Changing a nanobody's interface with a gammaproteobacterial protein

The starting design is a 125-residue nanobody that sets its three CDR loops and part of its framework against the target, a cytoplasmic protein from Gammaproteobacteria, or possibly one domain of it.

Target sequence: MDIPYQAIPKETLSNMIEEFVTRDGTDYGECELSLEEKVVQVMSLLKQGKAAIQYDESMEICEIVLLT

Starting design: QVQLQESGGGTVQPGGSLKLSCSAAPEQISLIHFMGWFRQAPGQEREFVAGITLSGGDTYYADSVKGRFTISRDNAMNAVYLQMNSVKAEDTAVYYCAAIVVTKSGGIYEVRIYWGQGTQVTVSS

Co-folded model of the target and the binder:
């Protein structure tokens, strides 16, 4: 189920986003995007509703999901 | 582990008002970052309604309830309240109090949601 990203402490949300972008492991052939720039991108997607925080009740985990 | 005490459900006429309450024990409140309400109508997923941060008092609402519902907290009572005004038939659901706790274990952030038992709100003419 979706939860509002604002329900997560800012520091924790930032760390979740950092882990999300790092776990992708891909530096898409460009060295121009820093970790900070990738985090700003994901935060912007959350604010635009183009990404969401999904809570899996059975596993009790939150994940960031990109929406189309 | 976090135990929520909720009350206030019932039947209300369209356009009417109802107030829900939810509290946690004083020793548990320090663990909670966010308290609020989700609701579930038959055959649907549980959806966010309203919530408040316990550190900053910032409030958040689903678009469907903005301007009609107000969430507030009482620091002395360790409680949050949902004032439901101008209720509609579509507000009929089981309302669940939720407490969101964030912990870090082994460098991994864990988000856990604790639920109340739920209270029925029925809007009927």
């Amino acid at each position: 189920m979706d939860i509002p990203y604002q329900a997560i402490p800012k520091e924790t949300l930032s760390n979740m986003i950092e882990e999300f972008v790092t776990r992708d492991g891909t530096d898409y052939g460009e060295c121009e995007l820093s970790l900070e720039e990738k985090v700003v991108q994901v935060m912007s997607l959350l604010k635009q509703g183009k990404a969401a925080i999904q809570y899996d009740e059975s596993m009790e985990i939150c994940e960031i999901v990109l929406l189309t | 582990q976090v135990q929520l005490q909720e009350s206030g459900g019932g039947t209300v006429q369209p356009g009417g008002s109802l107030k829900l309450s939810c509290s946690a024990a004083p020793e548990q409140i320090s663990l909670i970052h966010f308290m609020g309400w989700f609701r579930q109508a038959p055959g649907q997923e549980r959806e966010f309604v309203a919530g408040i941060t316990l550190s900053g008092g910032d409030t958040y609402y689903a678009d469907s309830v903005k301007g009609r519902f107000t969430i507030s907290r009482d620091n002395a009572m360790n409680a949050v309240y949902l004032q439901m005004n101008s209720v509609k038939a579509e507000d009929t659901a089981v309302y669940y109090c939720a407490a969101i706790v964030v912990t870090k274990s082994g460098g991994i952030y864990e988000v856990r949601i604790y639920w109340g038992q739920g209270t029925q709100v029925t809007v009927s003419s």

All structures and effects on binding described here are inferred by computation, not observed. Residues are numbered sequentially along each chain, without an antibody scheme.

The binder's framework residues F38, F48 and W115 cover target M1, I3 and P4, while its H33, F34 and Y60 lie along the target from P4 to P9. In CDR3, V102 and Y109 meet target P9, T12 and N15. Binder V111 and I113 rest on the target's strands at C62 and Y55, and R112 forms a salt bridge with target E60. Each candidate is made from, and compared with, the baseline: the best design so far.

Do V111W and I113S hurt or help binding to the target?

Prediction: They hurt it greatly. The binder's valine and isoleucine sit against target C62 and Y55, but the candidate cannot be placed reliably, so its contacts are unknown. Tryptophan may be too bulky, serine may give up nonpolar packing, or both.

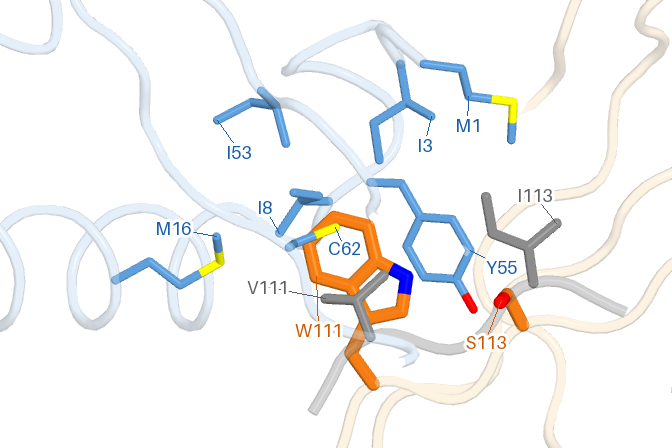
V111W and I113S laid onto the starting pose near target I3, I8, M16, Y55 and C62, with old side chains gray, new ones orange and target residues blue. Each close-up shows one of several predicted models, with close polar atoms joined by dashes; the text follows the consensus of the predictions, so the two can differ.

Do Y60L and V102P compromise binding relative to the baseline?

Prediction: No, they improve it. In CDR2, leucine keeps tyrosine's contact with target Q6 and adds P4. In CDR3, proline keeps target P9 but loses T12, and binder I113 gains target I3. Closer nonpolar packing on the target's N-terminal stretch may explain the gain, though neither change is isolated. Both enter the baseline.

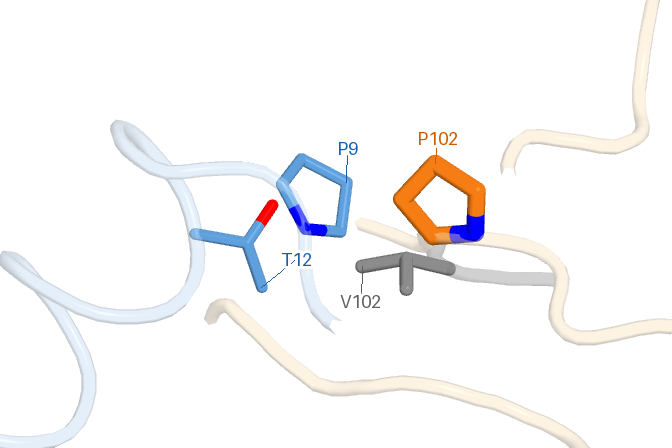
V102P beside target P9 and T12.

Do F34L and L60D reduce the binder's affinity?

Prediction: Yes, they reduce it. Leucine in CDR1 touches target A7 as phenylalanine does, but aspartate at binder position 60 all but loses target P4 and Q6. A short, charged side chain is probably a poor partner for proline's nonpolar ring, though the smaller residue at 34 may also matter.

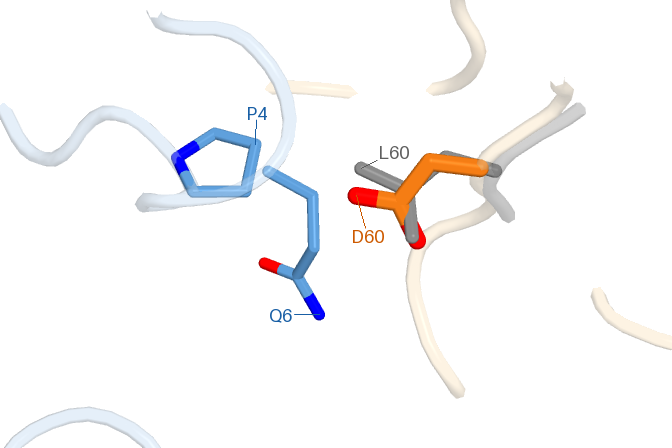
L60D beside target P4 and Q6.

Does the candidate with F34Y and L60M bind less well than the baseline?

Prediction: Yes, less well. Tyrosine still meets target A7, and methionine keeps leucine's contacts with target P4 and Q6 while adding A7. The contacts do not explain the loss; the added hydroxyl or methionine's flexibility might carry a cost.

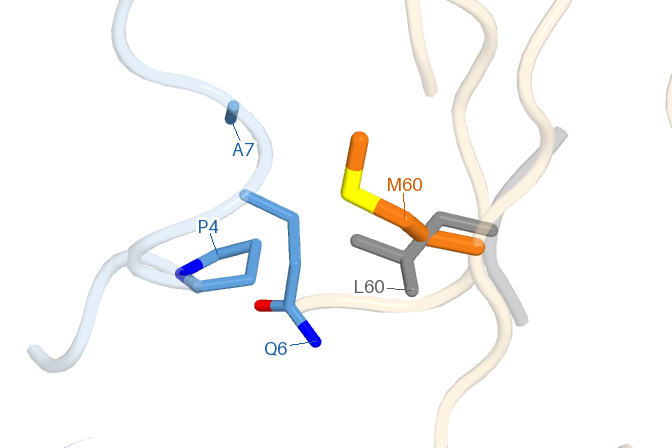
L60M beside target P4, Q6 and A7.

Is binding preserved, improved or reduced following I100L and Y109F?

Prediction: Roughly preserved. In CDR3, I100 only grazes target I3 and A7, whereas leucine settles against A7. Removing the hydroxyl from binder Y109 keeps target T12 and N15 but drops E11. These small shifts may offset each other, and the baseline stays.

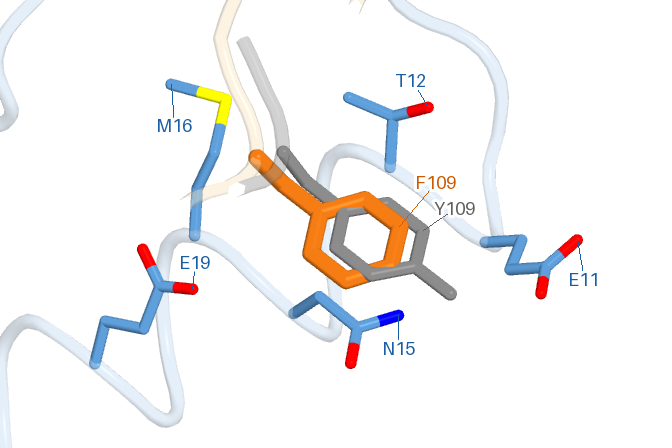
Y109F among target E11, T12, N15, M16 and E19.

Do P102V and Y109D improve or worsen binding?

Prediction: Neither; the pair looks neutral. Restoring valine regains target T12 alongside P9. Aspartate replaces tyrosine's broad contact across target E11, T12 and N15 with hydrogen bonds to T12 and N15, still resting on T12. This polar helix face seems to accept either approach. Neither change is kept.

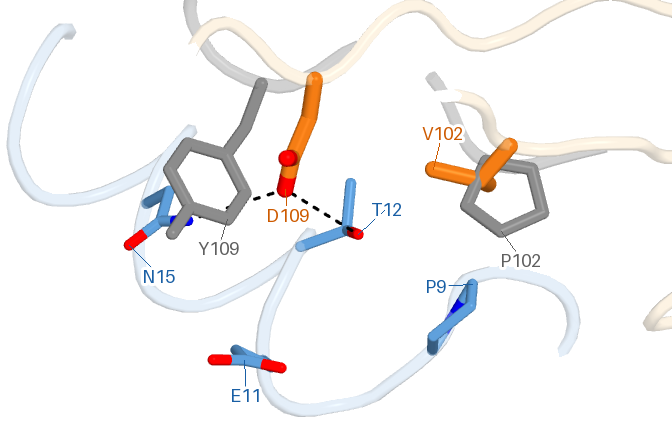
Y109D and P102V near target P9, E11, T12 and N15.

Do L31R and I108F hurt or help binding?

Prediction: Neither. Position 31 in CDR1 makes no lasting contact as leucine or arginine. In CDR3, phenylalanine leans on target E19, which isoleucine hardly reaches, but a nonpolar ring may gain little beside a charged residue. The baseline stands.

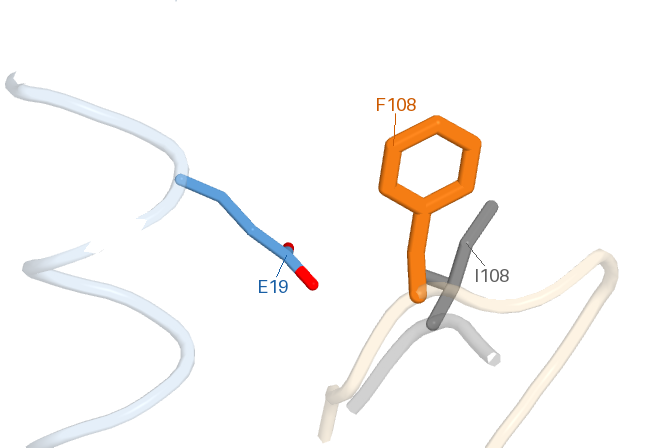
I108F beside target E19.

Do E110I and R112K compromise binding relative to the baseline?

Prediction: No, the candidate about matches it. Binder position 110 only brushes target T12 either way. Lysine loses arginine's packing and salt bridge with target E60, and a bridge from binder R46 to target E57 also goes. These charge pairs may contribute little, as is common where water competes for them. The changes are not retained.

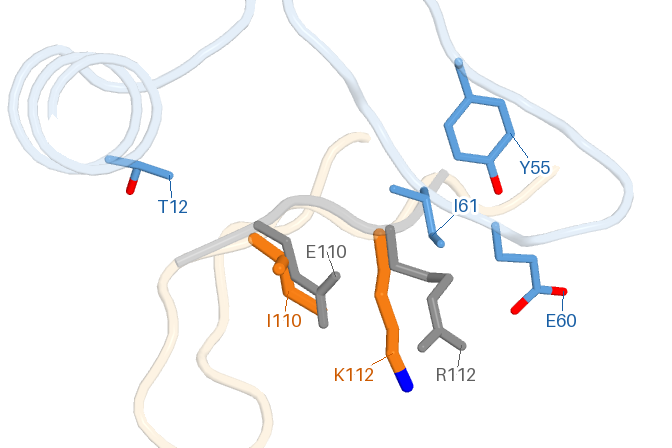
R112K and E110I near target T12, Y55, E60 and I61.

Do I100K and G107P reduce affinity for the target?

Prediction: Yes, sharply. The original CDR3 residues make only glancing contact, I100 with target I3 and A7 and G107 with target E19, and no dependable pose emerges for the candidate. Lysine may bring charge into a nonpolar spot, or proline may forbid a loop shape that glycine allows.

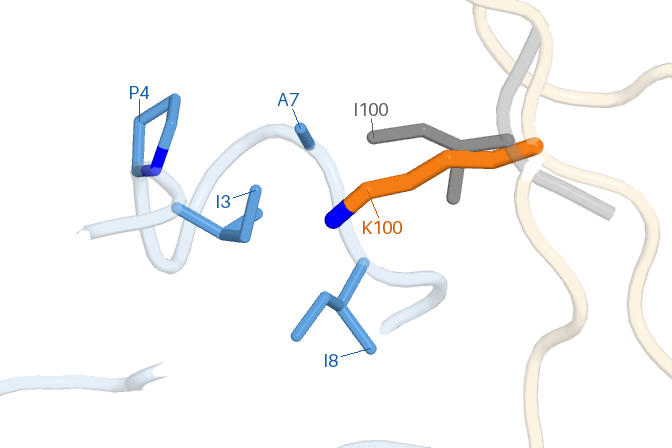
I100K laid onto the baseline's pose near target I3, P4, A7 and I8.

Does the candidate with E110N and R112T bind less well than the baseline?

Prediction: No, it binds better. Where glutamate skims target T12, asparagine lies against target I61 and C62 and hydrogen-bonds to the C62 backbone. Threonine only grazes target Y55 and E60, and the salt bridges to target E60 and E57 disappear, but the backbone of binder I113 gains a hydrogen bond to target Y55. Hydrogen bonding along these strands appears to outweigh the charge pairs. Both changes join the baseline.

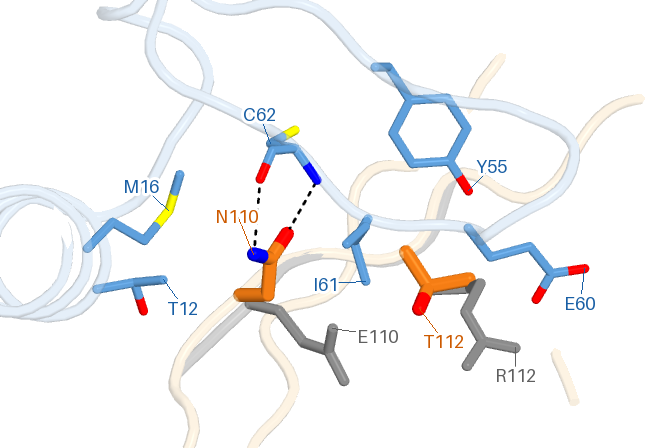
E110N and R112T near target T12, M16, Y55, E60, I61 and C62.

Is binding preserved, improved or reduced following F34N and V111F?

Prediction: Greatly reduced. Asparagine retains target A7, and phenylalanine adds target M16 and Y55 to valine's I8 and C62. However, binder N110 loses target I61 and its hydrogen bond to C62. The ring may wedge CDR3 away from the strand, although a polar residue at binder position 34 could share the blame.

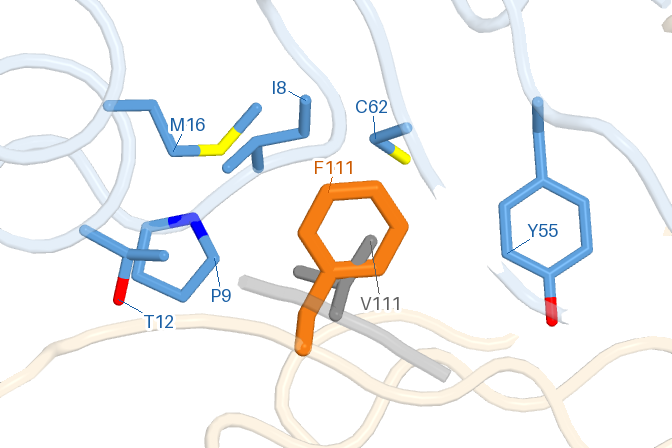
V111F among target I8, P9, T12, M16, Y55 and C62.

Do Y109L and I113E improve or worsen binding?

Prediction: They worsen it. Leucine keeps target N15 and adds E11 and T12, and its backbone hydrogen bond shifts from target E19 to N15. Glutamate keeps isoleucine's contacts with target I3 and Y55. Since little contact is lost, a plausible cause is the charge now placed against those largely nonpolar side chains.

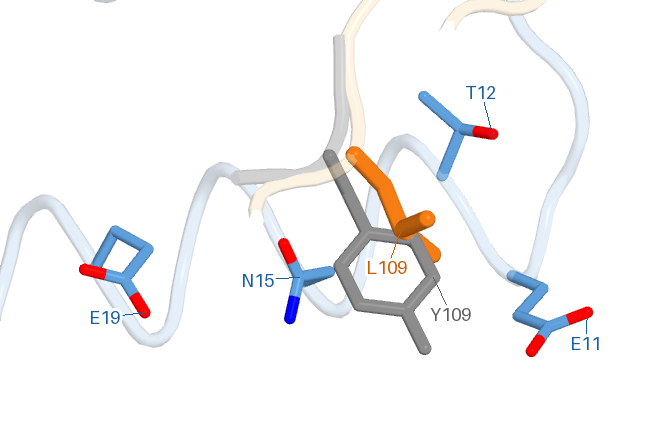
Y109L beside target E11, T12, N15 and E19.

Do I108V and V111Y hurt or help binding?

Prediction: They hurt it badly. Binder position 108 stays marginal, brushing target N15 instead of E19. Tyrosine adds target T12 and M16 to I8 and C62, but binder H33, Y109 and N110 lose their packing on target I8, N15 and I61, respectively. New framework contacts with target M1 and E57 do not compensate. Again, a ring at 111 seems to displace its neighbors.

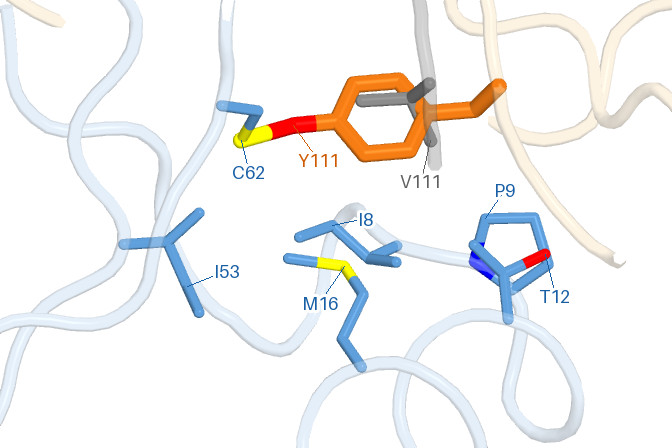
V111Y among target I8, P9, T12, M16, I53 and C62.

Do T103I and I108L compromise binding relative to the baseline?

Prediction: No, they are an improvement. In CDR3, isoleucine at 103 just reaches target E60 and I61, where threonine has no stable contact. Leucine at 108 turns a faint touch on target E19 into packing, and binder T112 gains a hydrogen bond to target Y55. The loop may seat better overall, but the credit cannot be divided. Both changes are carried forward.

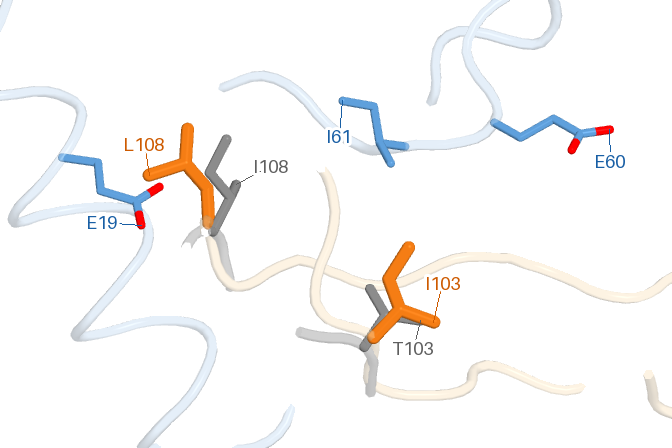
I108L and T103I near target E19, E60 and I61.

Do F34M and Y109L reduce the binder's affinity?

Prediction: No, they leave it about as it is. Methionine keeps target A7, while leucine keeps target N15, adding a backbone hydrogen bond to it and contact with T12. Binder L60 gains target A7 as H33 loses target I8. Tolerance of Y109L here suggests that I113E drives the earlier loss. The baseline is unchanged.

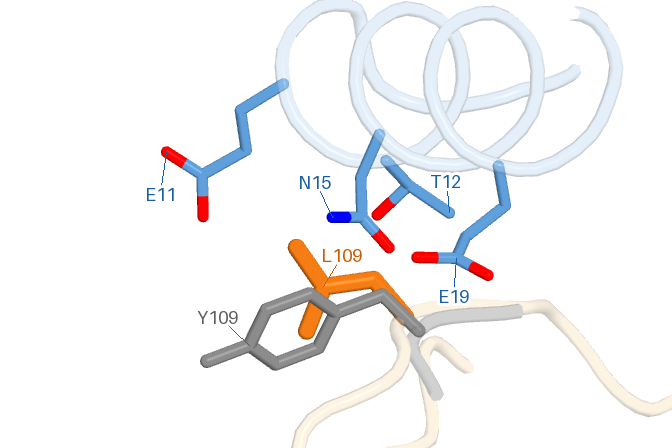
Y109L near target E11, T12, N15 and E19.

Does the candidate with L60Y and Y109D bind less well than the baseline?

Prediction: No, about as well. Tyrosine keeps target Q6 but gives up leucine's contact with P4, while aspartate stays against target N15 and adds a hydrogen bond. The effects may cancel, or both may be small. Neither change is adopted.

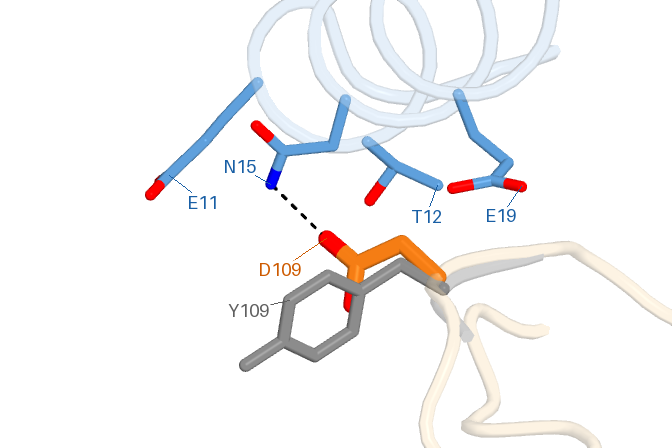
Y109D beside target E11, T12, N15 and E19.

The best design overall carries Y60L, V102P, T103I, I108L, E110N and R112T. It is predicted to bind far better than the starting design, with a confidently modelled interface.

Final design: QVQLQESGGGTVQPGGSLKLSCSAAPEQISLIHFMGWFRQAPGQEREFVAGITLSGGDTLYADSVKGRFTISRDNAMNAVYLQMNSVKAEDTAVYYCAAIVPIKSGGLYNVTIYWGQGTQVTVSS

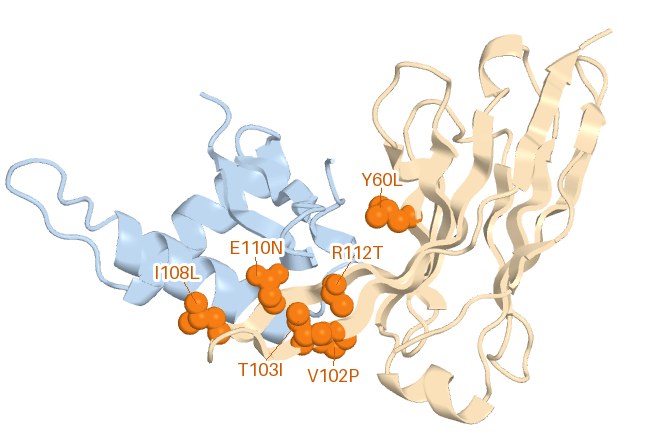
The final complex, with the target pale blue, the binder pale orange and side chains that differ from the start as orange spheres.

The predictions favor a binder that covers the target's N-terminal stretch with largely nonpolar side chains: F38, F48 and W115 over target M1, I3 and P4, and H33, F34, L60 and P102 along target P4 to P9. Methionine at 34, tyrosine at 60 and valine at 102 appear tolerable. Candidates with leucine, tyrosine or asparagine at 34, or aspartate or methionine at 60, fare worse, always alongside another change.

Along the target's strands, the predictions favor compact, uncharged hydrogen-bonding residues at binder positions 110 and 112, alternating with nonpolar V111 and I113; the salt bridges look dispensable. Against the target's helix, binder L108 rests on target E19, while position 109 accepts aromatic, aliphatic or acidic side chains. The clearest thing to avoid is an aromatic ring at binder position 111, since every candidate with one is predicted to bind far less well. Serine or glutamate at 113, and lysine at 100 paired with proline at 107, also look unfavorable.